The target was a PilZ domain-containing protein from Marinobacter.

Target sequence: MEHRLSKRIPGRVSLLVFKRGMPVATGLVQDASRRGVFVATDYDDVKLNQTVELELYYPDRTMESLRRLKAHVVRKSEQGIGLDFDMVENDALCIAHLLQWLQQHPKAQRHYSPMH

Starting minibinder: GPEETKRQFLSVFYALRALLLTIQEIRAGPKVDERSLREAQRLMAEGMRIIDRLLKDYRSGRFDLAASRRTARRFRRKVLAARRRARRRAAAQ

Here is the predicted structure of the unmutated complex.
């Protein structure tokens, strides 16, 4: 029986990638779901299953930007890294806020967005 | 050395966290000061670019500690000045 995939929400959120408490890369969330995130980055010094932490930088939501999401590498590509969240160690509210923010700031509006 | 390199990364990272708190203060006001918000957002993007460059220089063996100290110091000063301007604009309302 084929497993249903979580819906992936596209967007753009700046972030830092941490290994063992040290920032090692910048990146950009390109999409996310309840299970994980794809991070656009040119950083490739990661191994499958390696644990990393992500600090997301929302320009308009500061509380969630001060918390790190713990995840592990499930895929590597030239465009970036695919990560699955470590469900036990993450605050489910932090993941929900990422998805909410992505839904509210769709990637296709980058050309023109009047201030509200 | 490695400890001084770590210190420069952390200096920029600390300034980014101060910016996040400043954005929270701007948004908590009775009327959101869009000028200060846009200024803080531009500085956030600048800080992310600085960290990215410092990390790339470090990984490629081209890290220049003296230049990195100057860059981190300049960025910190910009962040502090933007926080002061945002607070002055809030007080004038």

Every structure and binding outcome here was predicted by computer, and none was measured.

## Variant 1: position 17

Changing the binder's arginine 17 to tyrosine gave a variant that underperformed the starting design in silico. The change put an aromatic ring in place of a positive charge on helix 1, but neither design could be placed reliably on the target, so contacts could not explain the result. The starting design remained the template, meaning the best design so far and the basis for the next change.

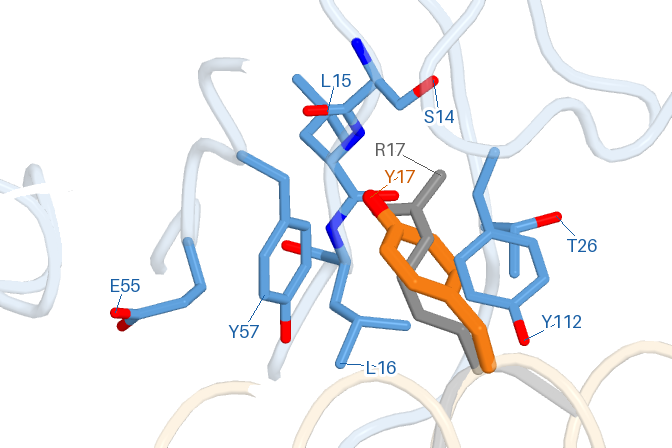
Arginine 17 to tyrosine, with the old binder overlaid on the new pose, the old side chain gray, the new one orange, and target residues including Leu16, Glu55 and Tyr57 blue. In every panel, a dashed line is a polar contact in that particular model; the text goes by what most predictions agree on, which may be fewer bonds.

## Variant 2: position 37

With leucine 37 changed to phenylalanine, the binder outperformed the template in silico by a wide margin. It now had a credible pose, although Phe37, on helix 2, only grazed the target's Pro59. A larger, flatter side chain may have helped it settle against that loop, but so light a contact hardly explained the size of the gain. This variant became the template.

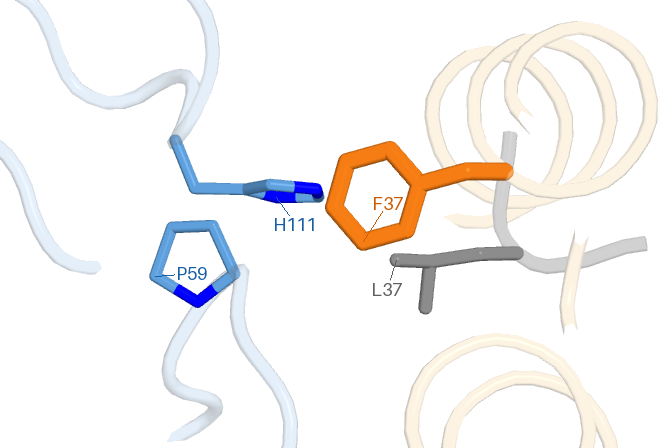
Leucine 37 to phenylalanine, shown with target Pro59 and His111.

## Variant 3: position 49

Arginine 49 to glutamate left the design about level with the template in silico and was not kept. Neither side chain made lasting contact with the target from this spot on helix 2, which probably explained why even a charge reversal mattered so little.

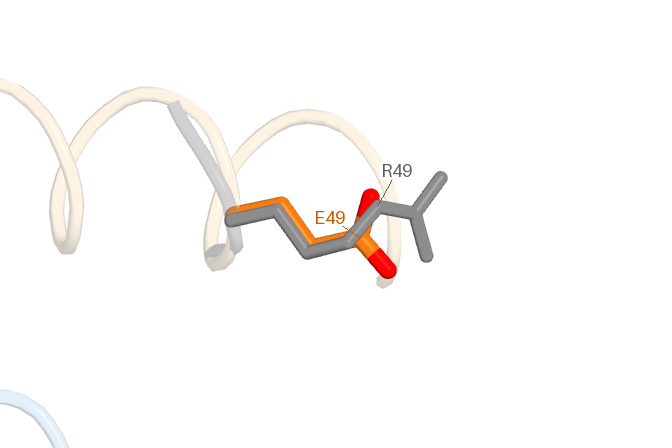
Arginine 49 to glutamate, with no target residue near enough to draw.

## Variant 4: position 27

The variant changing arginine 27 to methionine roughly matched the template in silico. On helix 1, Arg27 had rested against target Pro59 and hydrogen-bonded to the backbone of target Tyr58 and Pro59. Methionine kept only the packing, and binder Leu21 also lost touch with target Leu66. Those interactions seemed dispensable in this setting, and the template stayed as it was.

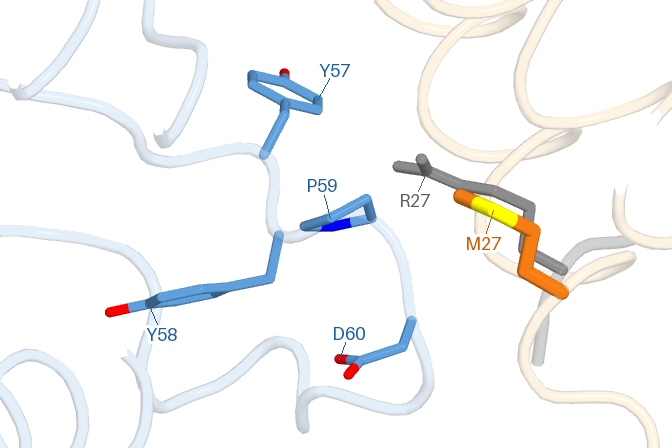
Arginine 27 to methionine beside target Tyr57, Tyr58, Pro59 and Asp60.

## Variant 5: positions 17 and 59

Arginine 17 to lysine, combined with arginine 59 to methionine, severely underperformed in silico. In the template, binder Arg17 formed a salt bridge with target Glu55, close to the like-charged target Arg68. Binder Arg59, on helix 2, hydrogen-bonded to the target's Val24 backbone and leaned on its Tyr43. The variant had no dependable pose to compare, and this pair alone could not show which change was responsible.

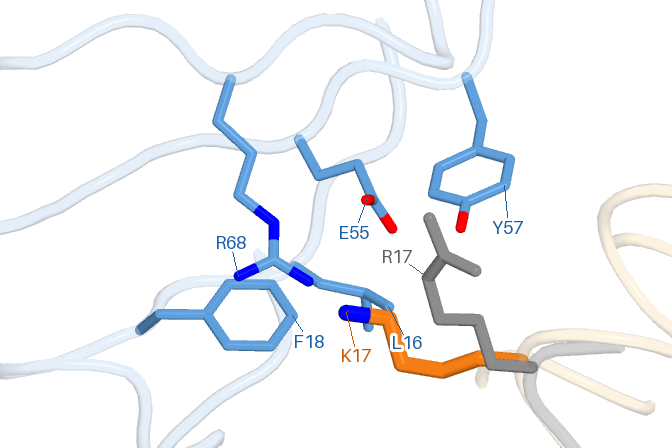
Arginine 17 to lysine, overlaid on the earlier pose, with target Glu55, Tyr57 and Arg68.

## Variant 6: positions 24 and 59

Pairing glutamine 24 to leucine with arginine 59 to leucine also underperformed heavily in silico. Gln24, on helix 1, had lain against target Tyr57 and hydrogen-bonded to the target's Tyr58 backbone. The binder now adopted a different pose, with Leu24 against target Ser14, Leu16 and Thr26, and Leu59 without a stable partner. Replacing polar side chains with greasy ones may have favored the rearrangement, though neither change was isolated.

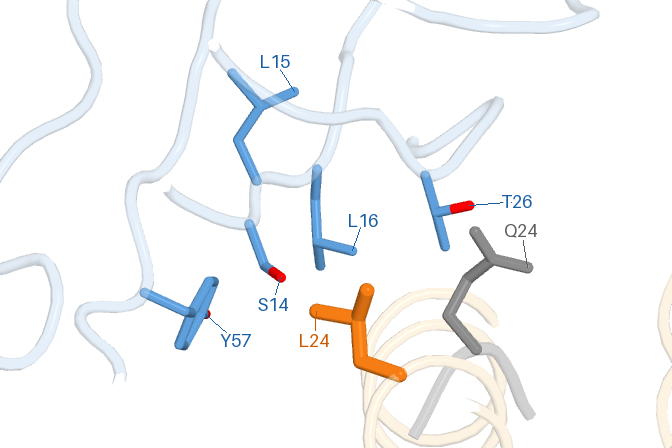
Glutamine 24 to leucine, with the old binder overlaid on the new pose, near target Ser14, Leu16 and Thr26.

## Variant 7: position 17

When arginine 17 was changed to glutamine, the design greatly underperformed the template in silico. The salt bridge to target Glu55 became a hydrogen bond from a neutral amide. Binder Gln24 also lost its hold on target Tyr57 and Tyr58, while binder Met48 picked up target Leu15. Polarity alone was apparently a poor substitute for positive charge opposite Glu55.

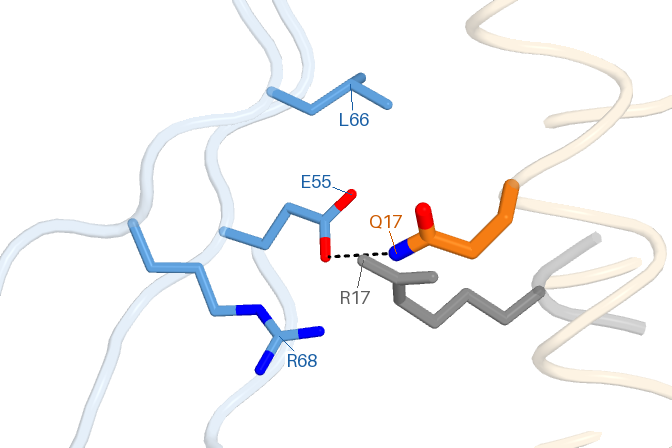
Arginine 17 to glutamine, with the old binder overlaid on the new pose, near target Glu55, Leu66 and Arg68.

## Variant 8: position 17

On its own, arginine 17 to lysine performed on par with the template in silico. Lysine preserved the salt bridge to target Glu55 and likewise sat near target Arg68, supporting the idea that charge was what counted. The drop in variant 5 therefore probably came from methionine 59 or from the combination. The template retained Arg17.

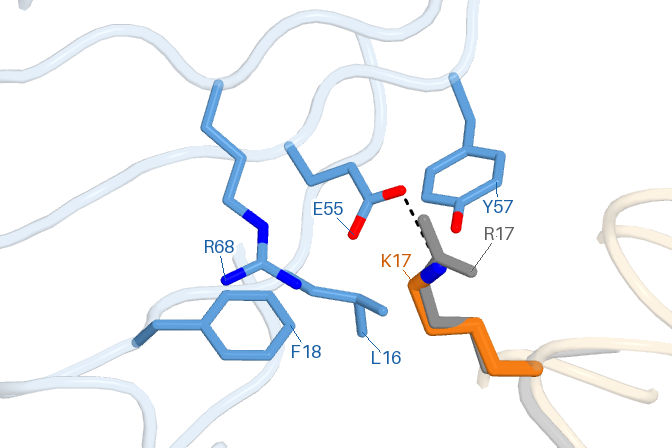
Arginine 17 to lysine among target Leu16, Phe18, Glu55, Tyr57 and Arg68.

## Variant 9: position 20

Leucine 20 to methionine made no appreciable difference in silico and was not adopted. Both hydrophobic side chains reached from helix 1 to the ring of target Tyr57. Elsewhere, binder Phe37 gained target Tyr112, binder Met48 traded target Tyr57 for Thr26, and binder Ile51 left Thr26. These shifts appeared to balance out.

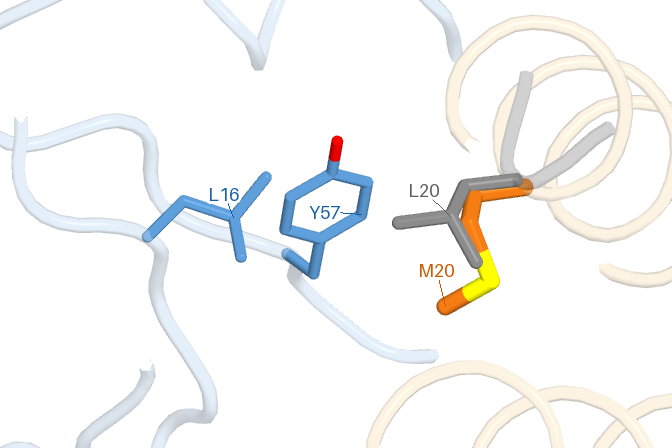
Leucine 20 to methionine next to target Leu16 and Tyr57.

## Variant 10: positions 17 and 34

A variant carrying arginine 17 to serine and glutamate 34 to tryptophan underperformed sharply in silico. No reliable pose emerged. Serine, short and uncharged, could not have replaced the salt bridge to target Glu55, whereas Glu34 on helix 2 had no persistent contact to lose. That made position 17 the likelier cause, without clearing the bulky tryptophan.

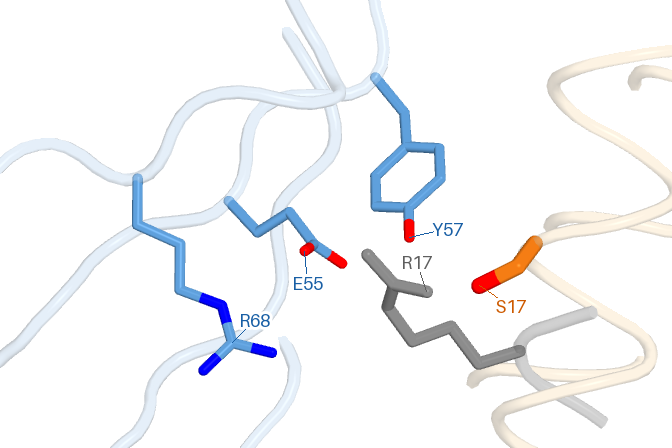
Arginine 17 to serine, overlaid on the earlier pose, with target Glu55, Tyr57 and Arg68.

## Variant 11: positions 24 and 44

Together, glutamine 24 to lysine and methionine 44 to glutamine outperformed the template in silico. Position 24 left target Tyr57 and Tyr58, with the lysine lying along target Met63 and Glu64 and hydrogen-bonding to the Glu64 backbone. On helix 2, position 44 exchanged packing against target Tyr57 for a hydrogen bond to the target's Tyr58 backbone.

Binder Arg27 gave up its bond to the target's Pro59 backbone, bonded to the backbone at Asp60 and Thr62, and settled against Asp60. Binder Met48 and Ile51 lost target Tyr57 and Thr26, respectively. Loops often leave backbone groups free for polar partners, and fuller engagement of this one plausibly outweighed the lost packing. Neither change could be credited alone, and both entered the new template.

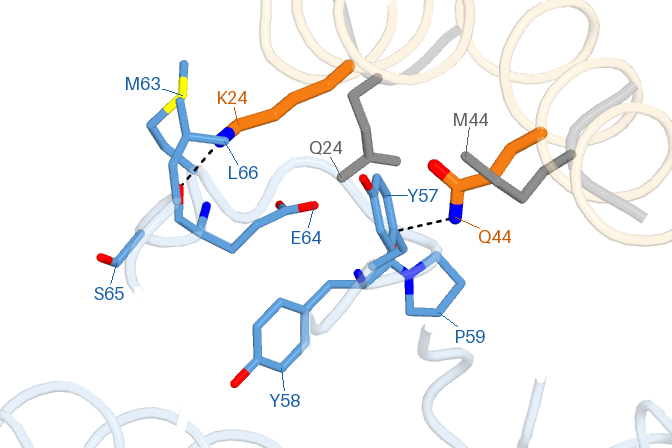
Glutamine 24 to lysine and methionine 44 to glutamine, with target Tyr57, Tyr58, Met63 and Glu64.

## Variant 12: positions 13 and 49

Phenylalanine 13 to methionine plus arginine 49 to glutamine underperformed the new template in silico. From helix 1, Phe13 had covered a hydrophobic patch of target Leu16, Phe18 and Pro23, of which methionine reached only Pro23. Binder Phe9 and Leu55 lost Pro23, although binder Tyr14 gained it along with a hydrogen bond to the target's Gly21 backbone. Position 49 stayed out of the interface and had tolerated glutamate, so the missing ring was the more likely cause.

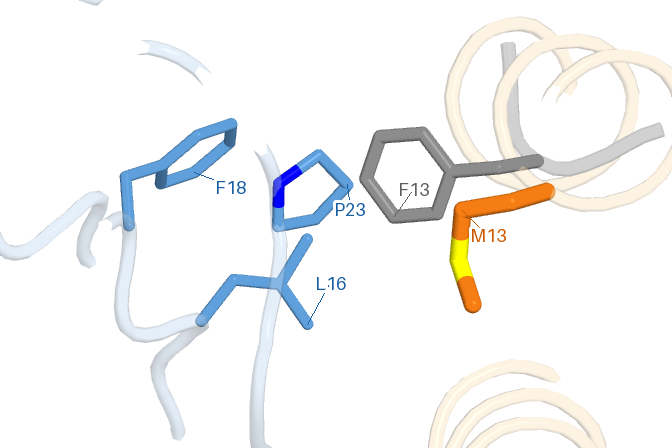
Phenylalanine 13 to methionine with target Leu16, Phe18 and Pro23.

## Variant 13: positions 17 and 27

Changing arginine 17 to proline and arginine 27 to methionine produced a design that underperformed by a large margin in silico. Pro17 lost the bridge to target Glu55 and merely brushed target Pro23 and Tyr57. Met27 kept only packing against target Pro59, giving up arginine's backbone bonds, its Asp60 contact and its salt bridge to target Glu64.

Binder Lys6 and Phe9 came away from target Met22, and Phe9 from Pro23 too, while binder Met48 and Ile51 gained packing. Proline both removes the charge and tends to disrupt helices, making it the stronger suspect.

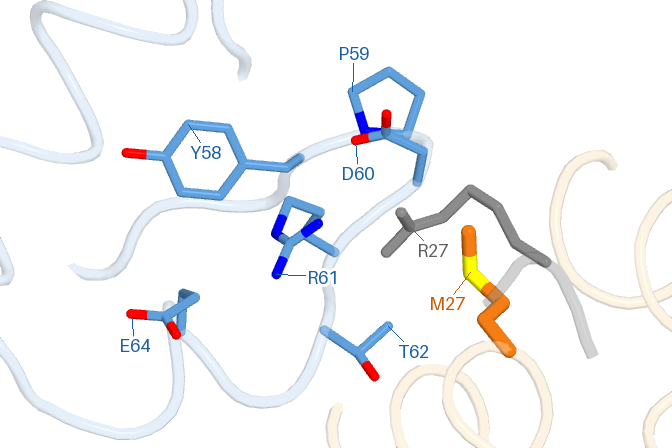
Arginine 27 to methionine beside target Pro59, Asp60, Thr62 and Glu64.

## Variant 14: positions 9 and 27

The combination of phenylalanine 9 to lysine and arginine 27 to alanine underperformed in silico. Phe9, on helix 1, had sat against target Met22 and Pro23, a nonpolar surface that lysine did not hold. Ala27 only skimmed target Arg61 in place of arginine's loop network. Binder Phe13 also lost target Leu16 and Phe18, and binder Lys24 its bond to the target's Glu64 backbone. Both ends of the helix lost contacts, so either change could have contributed.

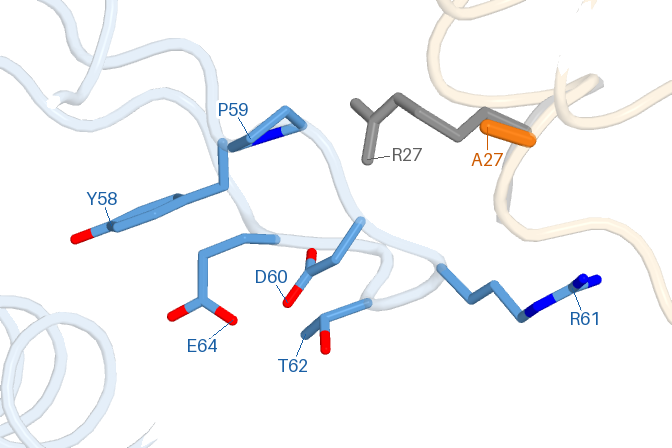
Arginine 27 to alanine with target Pro59, Asp60, Arg61 and Glu64.

## Variant 15: positions 27 and 52

Arginine 27 to methionine with aspartate 52 to tryptophan came out about even with the template in silico. Met27 lay against target Pro59 and Asp60, while binder Lys24 left target Glu64 and took over the backbone bonds to target Tyr58, Asp60 and Thr62, which may have compensated. On helix 2, Trp52 kept aspartate's packing against target Thr26 but hydrogen-bonded to target Asp42 instead of Thr26. Binder Glu34 lost a salt bridge to target Arg61. Neither change was kept.

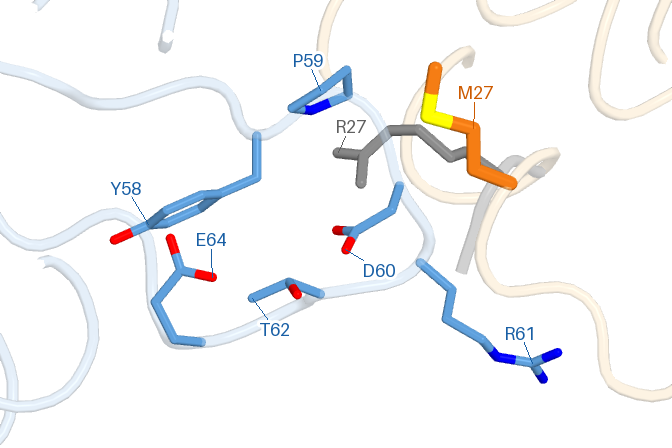
Arginine 27 to methionine near target Tyr58, Pro59, Asp60 and Thr62.

## Variant 16: position 44

After glutamine 44 was changed to phenylalanine, performance in silico was essentially unchanged. The ring traded the hydrogen bond to the target's Tyr58 backbone for packing against target Ser14 and Tyr57. Binder Lys24 stopped packing against target Glu64, and binder Arg27 lost target Asp60. The new nonpolar contact may have offset these losses, and Gln44 stayed in the template.

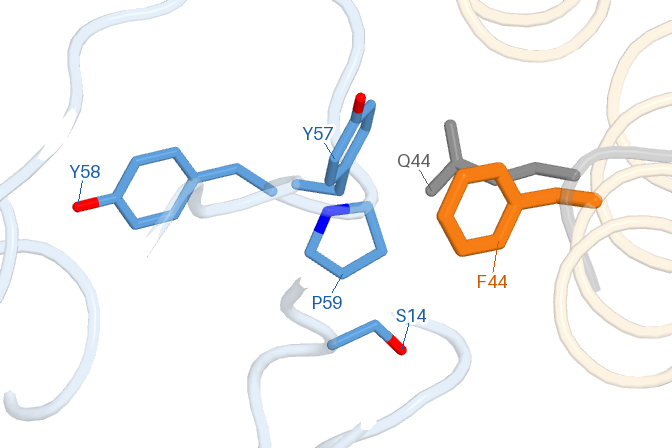
Glutamine 44 to phenylalanine with target Ser14, Tyr57, Tyr58 and Pro59.

## Variant 17: position 56

Lysine 56 to arginine neither outperformed nor underperformed the template noticeably in silico. Both side chains formed a salt bridge from helix 2 to target Asp42, so either positive group seemed to serve. Lysine was retained.

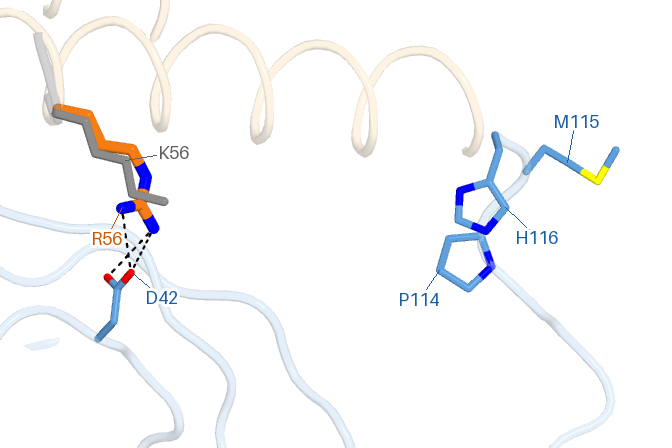
Lysine 56 to arginine with target Asp42, Pro114, Met115 and His116.

## Variant 18: positions 27 and 59

The variant with arginine 27 to lysine and arginine 59 to serine roughly tied the template in silico and was not adopted. Lys27 kept only the bond to the target's Tyr58 backbone, and Ser59 lost arginine's contacts with target Val24 and Tyr43. The contacts did not explain this tolerance. Arg59 was evidently dispensable here, so the drops in variants 5 and 6 may have reflected the hydrophobic replacements, the accompanying changes or the earlier template.

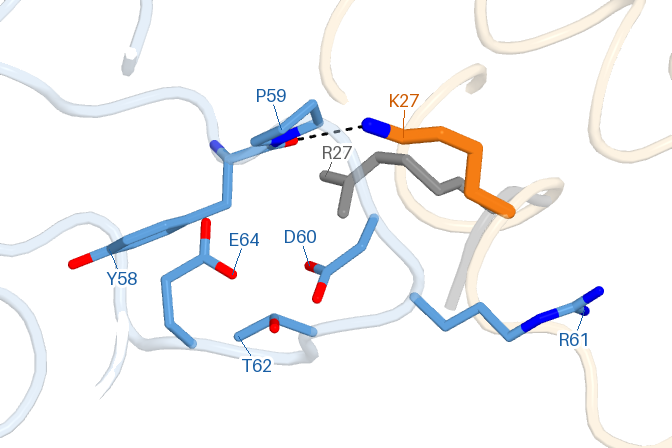
Arginine 27 to lysine alongside target Tyr58, Asp60, Thr62 and Glu64.

## The best design and what the predictions favored

Variant 11 was the best overall and far outperformed the starting design in silico, with a confidently predicted interface. It carried leucine 37 to phenylalanine, glutamine 24 to lysine and methionine 44 to glutamine.

Final sequence: GPEETKRQFLSVFYALRALLLTIKEIRAGPKVDERSFREAQRLQAEGMRIIDRLLKDYRSGRFDLAASRRTARRFRRKVLAARRRARRRAAAQ

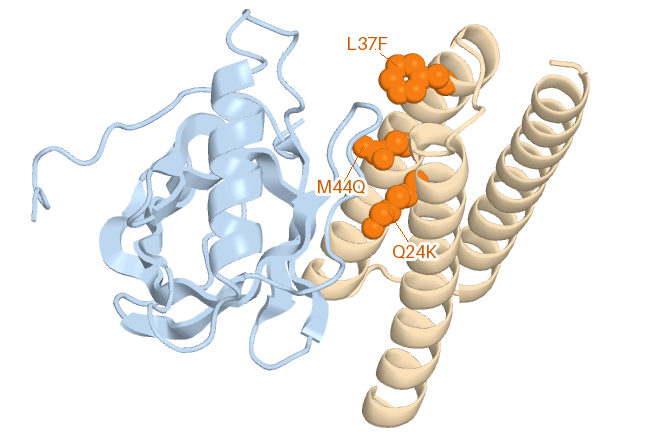
The final complex, with the target pale blue, the binder pale orange and the side chains that differ from the start as orange spheres.

On the target's strands, the predictions favored hydrophobic coverage. Binder Phe9 and Leu10 met target Met22 and Pro23, and Phe13 spanned target Leu16, Phe18 and Pro23. Leucine or methionine at binder position 20 suited target Tyr57, while binder Met48 and Leu55 extended the packing from helix 2. Beside this surface, the clearest preference was for arginine or lysine at binder position 17, opposite target Glu55. Either also served at position 56, opposite target Asp42.

At the target loop from Tyr58 to Glu64, the predictions favored phenylalanine at binder position 37, the only change to bring a gain by itself, which finally rested against target Asp60 and Arg61. They also favored long hydrogen-bond donors reaching the loop backbone, supplied by binder Lys24, Arg27, Gln41 and Gln44. That network had some slack, since methionine or lysine at 27 and phenylalanine at 44 appeared in variants that matched their template.

The predictions argued most consistently against removing the positive charge at binder position 17. Less firmly, because the evidence came from paired changes, they argued against losing the aromatic rings at 9 and 13 and against hydrophobic replacements at 24 and 59.